Interviewer: The target is a Pseudoalteromonas protein containing an antitoxin Xre/MbcA/ParS-like toxin-binding domain: MHTDSDSISFTSTGFKTACNILSLWECSSEQAQRILKLSKTSYHKFNAAPETVKLNNEQLERISCLLNIHHALRCMFSNPENVRKFMKMKNHNDFFAGRSPLEVIEHGEFLELNEVAKRIDALQNNL

The starting minibinder has 64 residues: MAEEILKALIKREGNREGAVKYLEEVFKDAGIDDKDLENATEKELAEYAYVKFGVPYIFEEFKQ

Computed backbone of the complex, before any changes:
Amino acid sequence: MHTDSDSISFTSTGFKTACNILSLWECSSEQAQRILKLSKTSYHKFNAAPETVKLNNEQLERISCLLNIHHALRCMFSNPENVRKFMKMKNHNDFFAGRSPLEVIEHGEFLELNEVAKRIDALQNNL
Amino acid sequence: MAEEILKALIKREGNREGAVKYLEEVFKDAGIDDKDLENATEKELAEYAYVKFGVPYIFEEFKQ
Repeated sequence: MHTDSDSISFTSTGFKTACNILSLWECSSEQAQRILKLSKTSYHKFNAAPETVKLNNEQLERISCLLNIHHALRCMFSNPENVRKFMKMKNHNDFFAGRSPLEVIEHGEFLELNEVAKRIDALQNNL
Repeated sequence: MAEEILKALIKREGNREGAVKYLEEVFKDAGIDDKDLENATEKELAEYAYVKFGVPYIFEEFKQ
């Protein structure tokens, strides 16, 4: 019987990394479930038993968006507190329209998550 | 797809060691500071690169 070690290595790491990022942004469990597109049952199962992590392609893309947002902000701000403040700060750019980046992504729409990741990554490239 | 991403990352970072250091820093910034990729297989390294770069717009930027 083949072990699931390859799946455990990178998908488990991806899930744990995403959860750490969302925790640093002070997301609730319910927000994290929406952003990752995970049921309550799967979310808690994966936290309790990371070796069981199974993610579809969209969920992996959502994780990639989160990693890119966080990495770009860490490149811009050496202090992690400033990353959290940025994610929660109201932004009056036309796209954000007075919402914070977290307010834009917290309802779990992929296109909004992807657009936030794209815009924040572009900010890092311009700086 | 993962292999293409890894090749692009190695090219951008200069060599395999540069790509490894980049990915380790990405995970370290997110609080995963015990991930050691120096001895990862090529397949494993490509999979970790895919975690970071699996969204289409990012991969298309790399191809340029």

Where do they meet?

Designer: On a mostly helical target surface that includes F10, T13, T17, S64, L67 and N68. All structures and binding effects here are computed predictions, not experimental findings. Each mutant is compared with the parent, the best design so far.

Interviewer: The binder's F53, in helix 3, grazes target S64. Would F53N improve predicted binding?

Designer: No, it's a large setback. The mutant has no reliable pose. That light contact hardly explains it; the ring may support the binder's own fold.

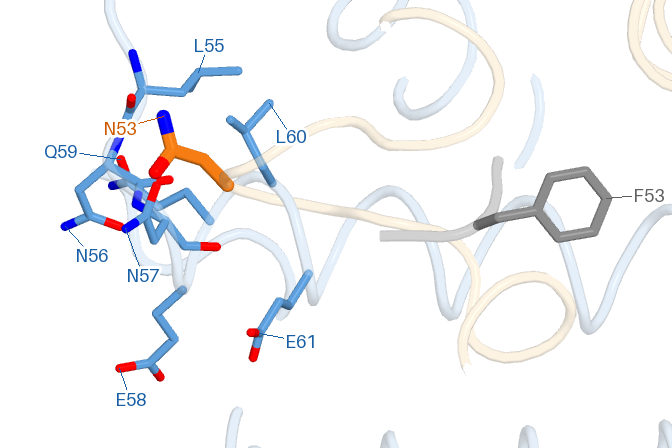
F53N laid onto the parent's pose near target L55 through E61, with the old side chain gray, the new one orange and target residues blue. The close-ups each come from a single predicted structure, whose polar contacts are dashed; the text follows the consensus of the predictions, so the two can differ.

Interviewer: Y48, also in helix 3, rests against target S9, F10 and T13. Is Y48V an improvement or a regression?

Designer: A large predicted regression. Valine only brushes target F10 and is probably too short to cover this patch.

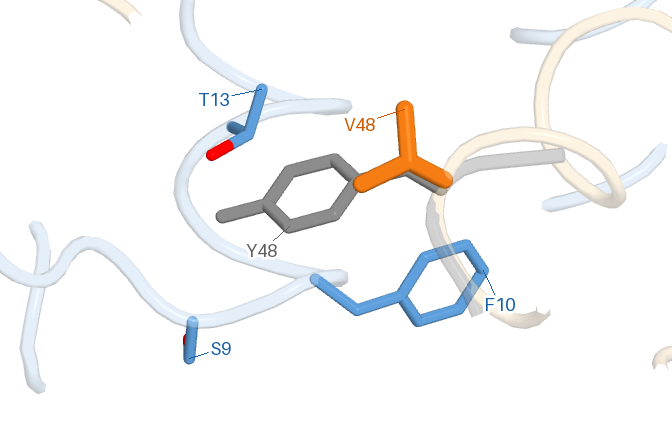
Y48V beside target S9, F10 and T13.

Interviewer: The binder's E61, in helix 4, has no steady target contact. Does E61K lose affinity?

Designer: No, it gains predicted affinity and becomes the parent. Lysine forms a salt bridge with target D121 and lies against L127. Offering that aspartate an opposite charge likely helps.

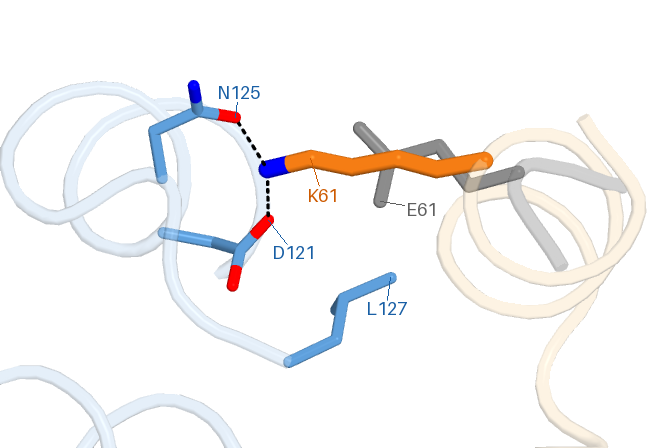
E61K beside target D121, N125 and L127.

Interviewer: Binder Y48 now touches target F10 and hydrogen-bonds to T13. Would Y48I improve on this parent?

Designer: No, a setback is predicted. Isoleucine touches both residues but cannot make the hydrogen bond, which may account for the loss.

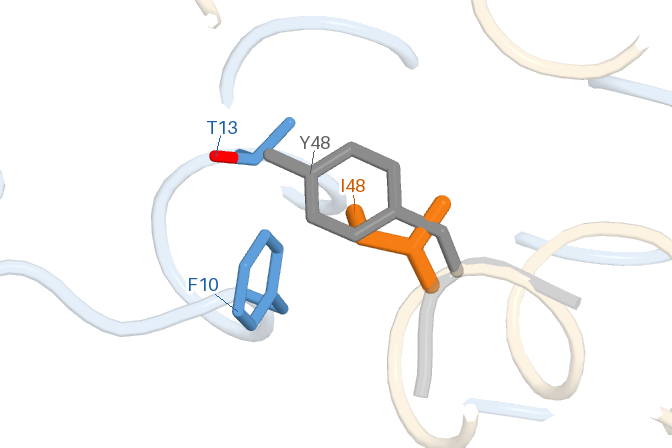
Y48I beside target F10 and T13.

Interviewer: K35, in a binder loop, hydrogen-bonds to target S9. Is K35L a step forward or back?

Designer: Forward, by prediction, so the swap stays. Leucine only skims target T13, but binder F27 and I32 now pack there, and Y48 bonds to the backbone of target S9. The benefit may come through these neighbours.

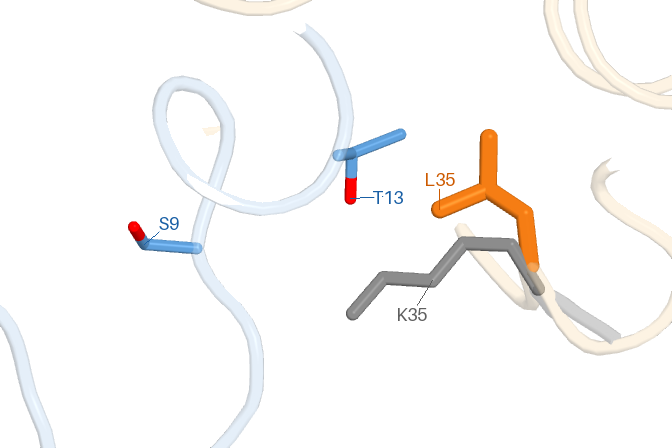
K35L beside target S9 and T13.

Interviewer: K52, in binder helix 3, lies against target L67, N68 and H71. Its backbone hydrogen-bonds to S64 and N68, and its side chain to N68. Does K52Y cost affinity?

Designer: Yes, predicted affinity falls sharply. Tyrosine keeps the packing and backbone bonds but loses the side-chain bond, and binder D29 loses its salt bridge to target R74. Lysine's charged tip seems important.

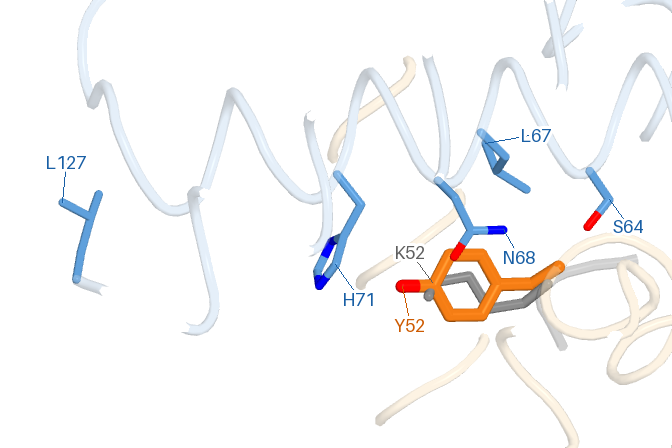
K52Y among target S64, L67, N68 and H71.

Interviewer: With L35 in place, binder Y48 covers target F10 and T13, hydrogen-bonding to T13 and the backbone of S9 and F10. Would Y48I help here?

Designer: No, it's a lateral change in the predictions, and tyrosine stays. Isoleucine touches target I8, F10 and T13, while binder E44 gains a hydrogen bond to I8's backbone. These additions may offset the lost bonds, which suggests that a swap's cost depends on its parent.

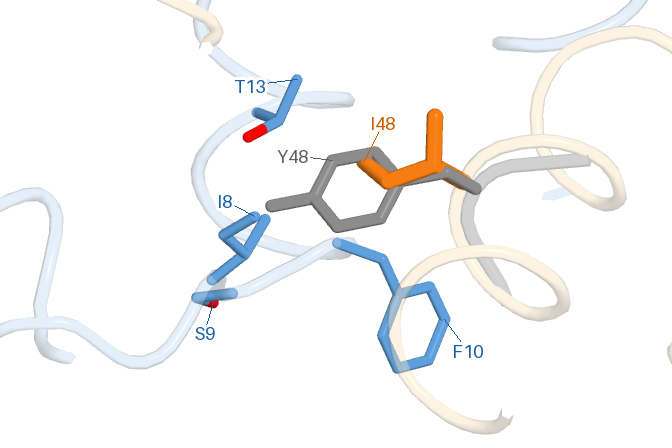
Y48I beside target I8, S9, F10 and T13.

Interviewer: E47, in binder helix 3, leans on target F10. Is E47N better or worse?

Designer: Neither; it's predicted to perform on par, and the parent stands. Asparagine keeps that contact, which apparently needs no negative charge.

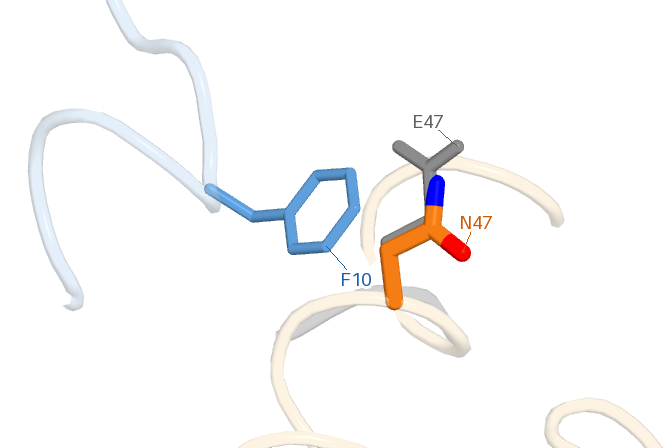
E47N beside target F10.

Interviewer: F62, in binder helix 4, sits against target L127. Does F62A lose affinity?

Designer: Yes, modelled affinity drops. Alanine makes no steady target contact, and binder R12, Y22 and F53 also lose their contacts with L127. The ring probably helps seat the target's last residue.

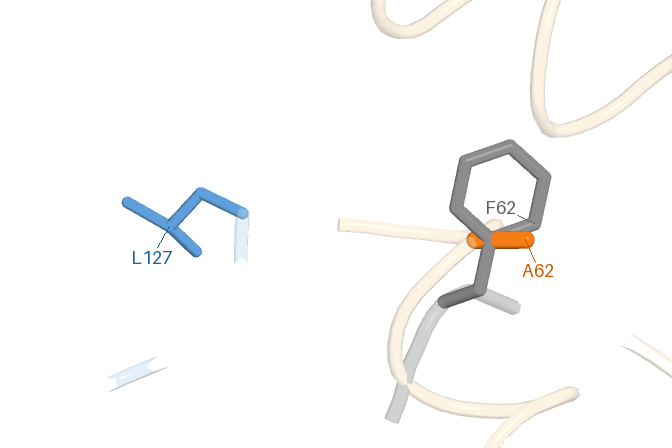
F62A beside target L127.

Interviewer: F27, in binder helix 2, spans target T13, T17 and L67. Would F27R improve binding?

Designer: No, it's a severe predicted setback. No dependable pose emerges. Arginine likely pays heavily for bringing a charge into this uncharged patch.

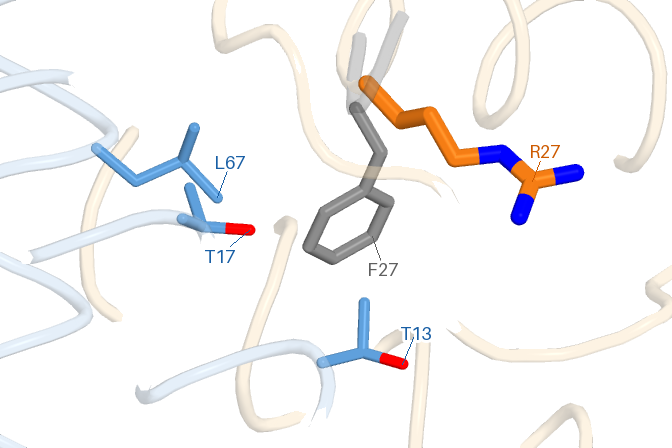
F27R laid onto the parent's pose beside target T13, T17 and L67.

Interviewer: The binder's loop residue I32 nestles against target T13, K16 and T17. Is I32G an improvement or a regression?

Designer: A large regression in predicted binding. Glycine merely grazes target N20, and a new salt bridge from binder D33 to target K16 doesn't compensate. Removing the side chain sacrifices packing and may loosen the loop.

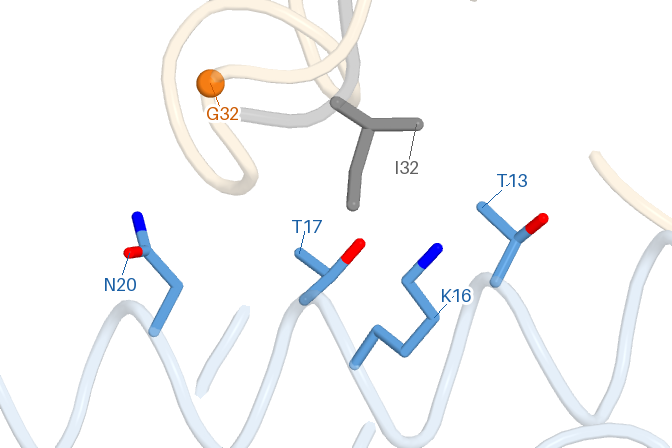
I32G beside target T13, K16, T17 and N20.

Interviewer: Binder L35 makes only glancing contact with target T13. Does L35Y give up affinity?

Designer: Yes, it's expected to bind less well. Tyrosine also skims T13, but the contacts that binder F27, I32 and Y48 gain with leucine disappear. Leucine may fit among them better than either lysine or a bulky ring.

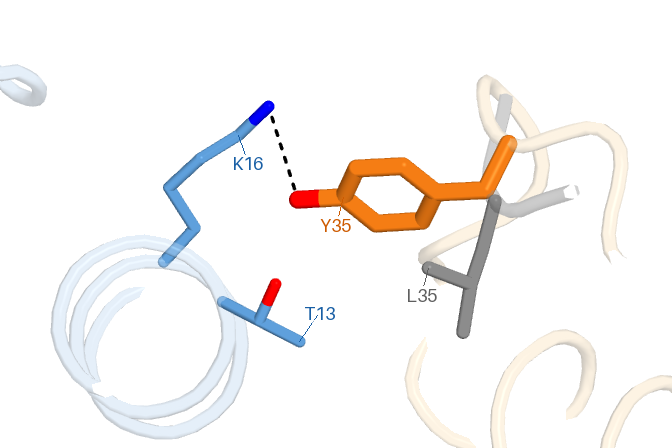
L35Y beside target T13 and K16.

Interviewer: Back to binder K52, lying along target L67, N68 and H71 with its tip bonded to N68. Would K52M be an advance?

Designer: No, a major setback is predicted. Methionine preserves the packing and backbone bonds but, like tyrosine, loses the side-chain bond. Since even a similar shape falls short, the amine's bonding or charge probably matters.

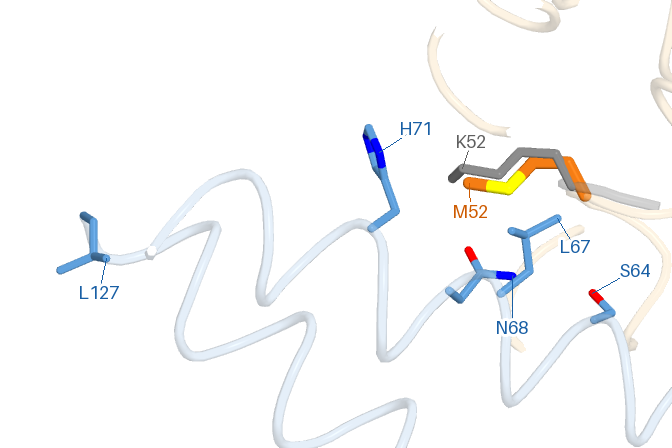
K52M among target S64, L67, N68 and H71.

Interviewer: Binder Y48 still packs and hydrogen-bonds around target F10 and T13. Which way does Y48D move binding?

Designer: Toward weaker predicted binding. Aspartate scarcely reaches target T13, and the hydrogen bonds vanish. A short, charged side chain seems a poor partner for F10's ring.

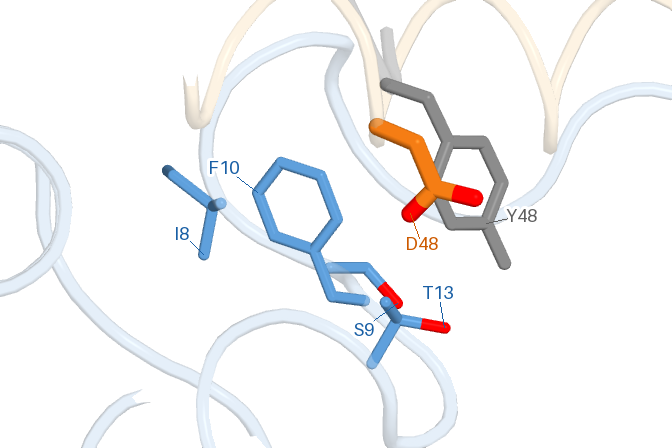
Y48D beside target I8, S9, F10 and T13.

Interviewer: I58, in binder helix 4, contacts target N68 and L127. Does I58F lose affinity?

Designer: No, computed affinity rises, and this mutant becomes the parent. Phenylalanine keeps target N68 and trades L127 for A117 and D121. The broader ring plausibly fills the space better, although binder V55 and Y57 give up some packing.

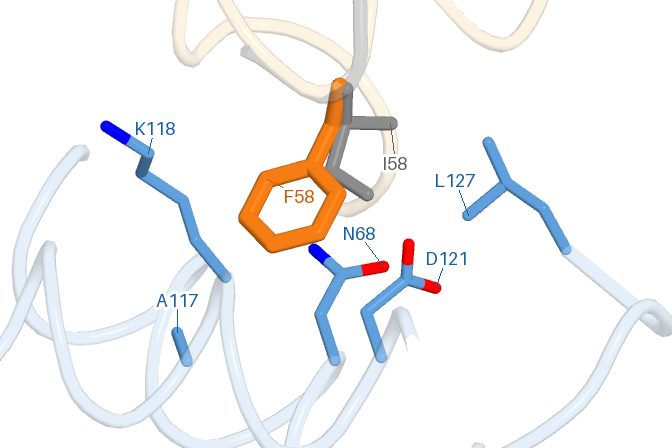
I58F among target N68, A117, D121 and L127.

Interviewer: Binder F27 still bridges target T13, T17 and L67. Would F27L improve on the new parent?

Designer: No, it's a predicted setback. Leucine only brushes target T17. Being hydrophobic seems insufficient without the ring's reach.

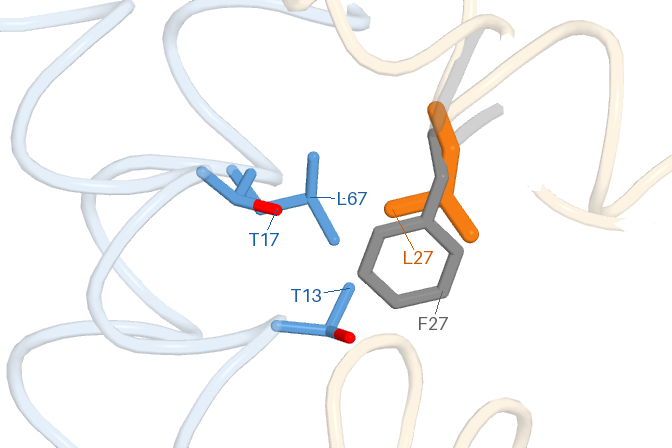
F27L beside target T13, T17 and L67.

Interviewer: G31, in the binder's loop, hydrogen-bonds through its backbone to target N20. Is G31T a gain or a regression?

Designer: A steep predicted regression. The bond disappears, threonine lightly touches target T17 and N20, and the pose shifts. The loop may need glycine's small size or the backbone angles it allows.

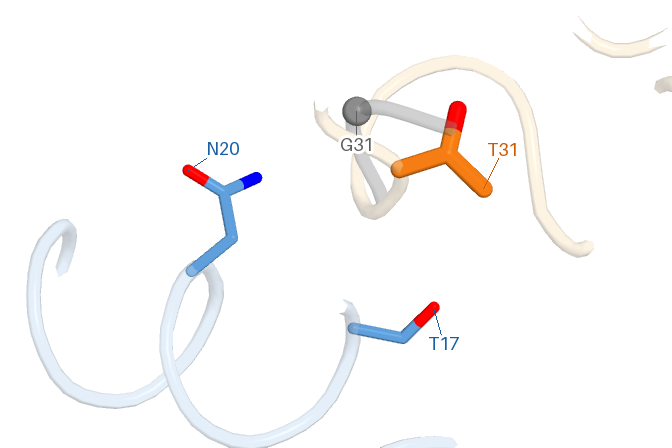
G31T beside target T17 and N20.

Interviewer: Y57, in binder helix 4, rests on target K118. Does Y57E cost affinity?

Designer: Yes, the predicted loss is large. Glutamate still touches target K118 and adds a hydrogen bond to N114, so local contacts don't explain it. Elsewhere, binder R12 and F53 lose target L127, and binder D29 loses its salt bridge, hinting at a wider disturbance.

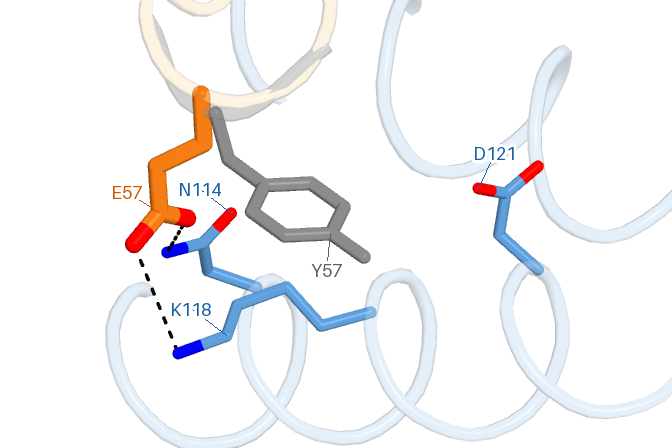
Y57E beside target N114, K118 and D121.

Interviewer: Which design comes out best overall?

Designer: The one carrying E61K, K35L and I58F. It has a confidently modelled interface and is predicted to bind far better than the start: MAEEILKALIKREGNREGAVKYLEEVFKDAGIDDLDLENATEKELAEYAYVKFGVPYFFEKFKQ

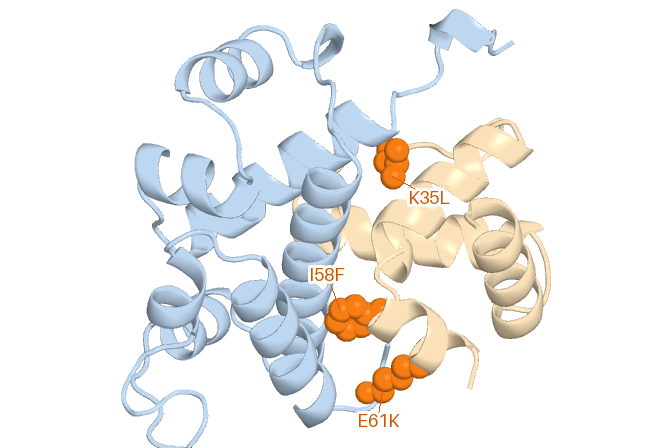
The final complex, with the target pale blue, the binder pale orange and side chains that differ from the start as orange spheres.

Interviewer: So what does this target want from a binder?

Designer: The predictions favor substantial hydrophobic side chains over the target's F10, T13 and T17, supplied by binder F27, I32 and Y48, with L35 apparently supporting them. Isoleucine matches tyrosine at 48 only in the parent carrying L35. They also favor rings at binder positions 53, 57, 58 and 62, toward the target's final helix and tail. For polar contacts, they favor lysine at 52 for target N68, lysine at 61 for target D121, and glycine at 31 for the backbone bond to target N20. Binder position 47 tolerates asparagine.

They disfavor shrinking the binder's main packing residues, putting arginine at 27 or an acid at 48 or 57, crowding positions 31 and 35, and replacing K52 with a side chain that only packs.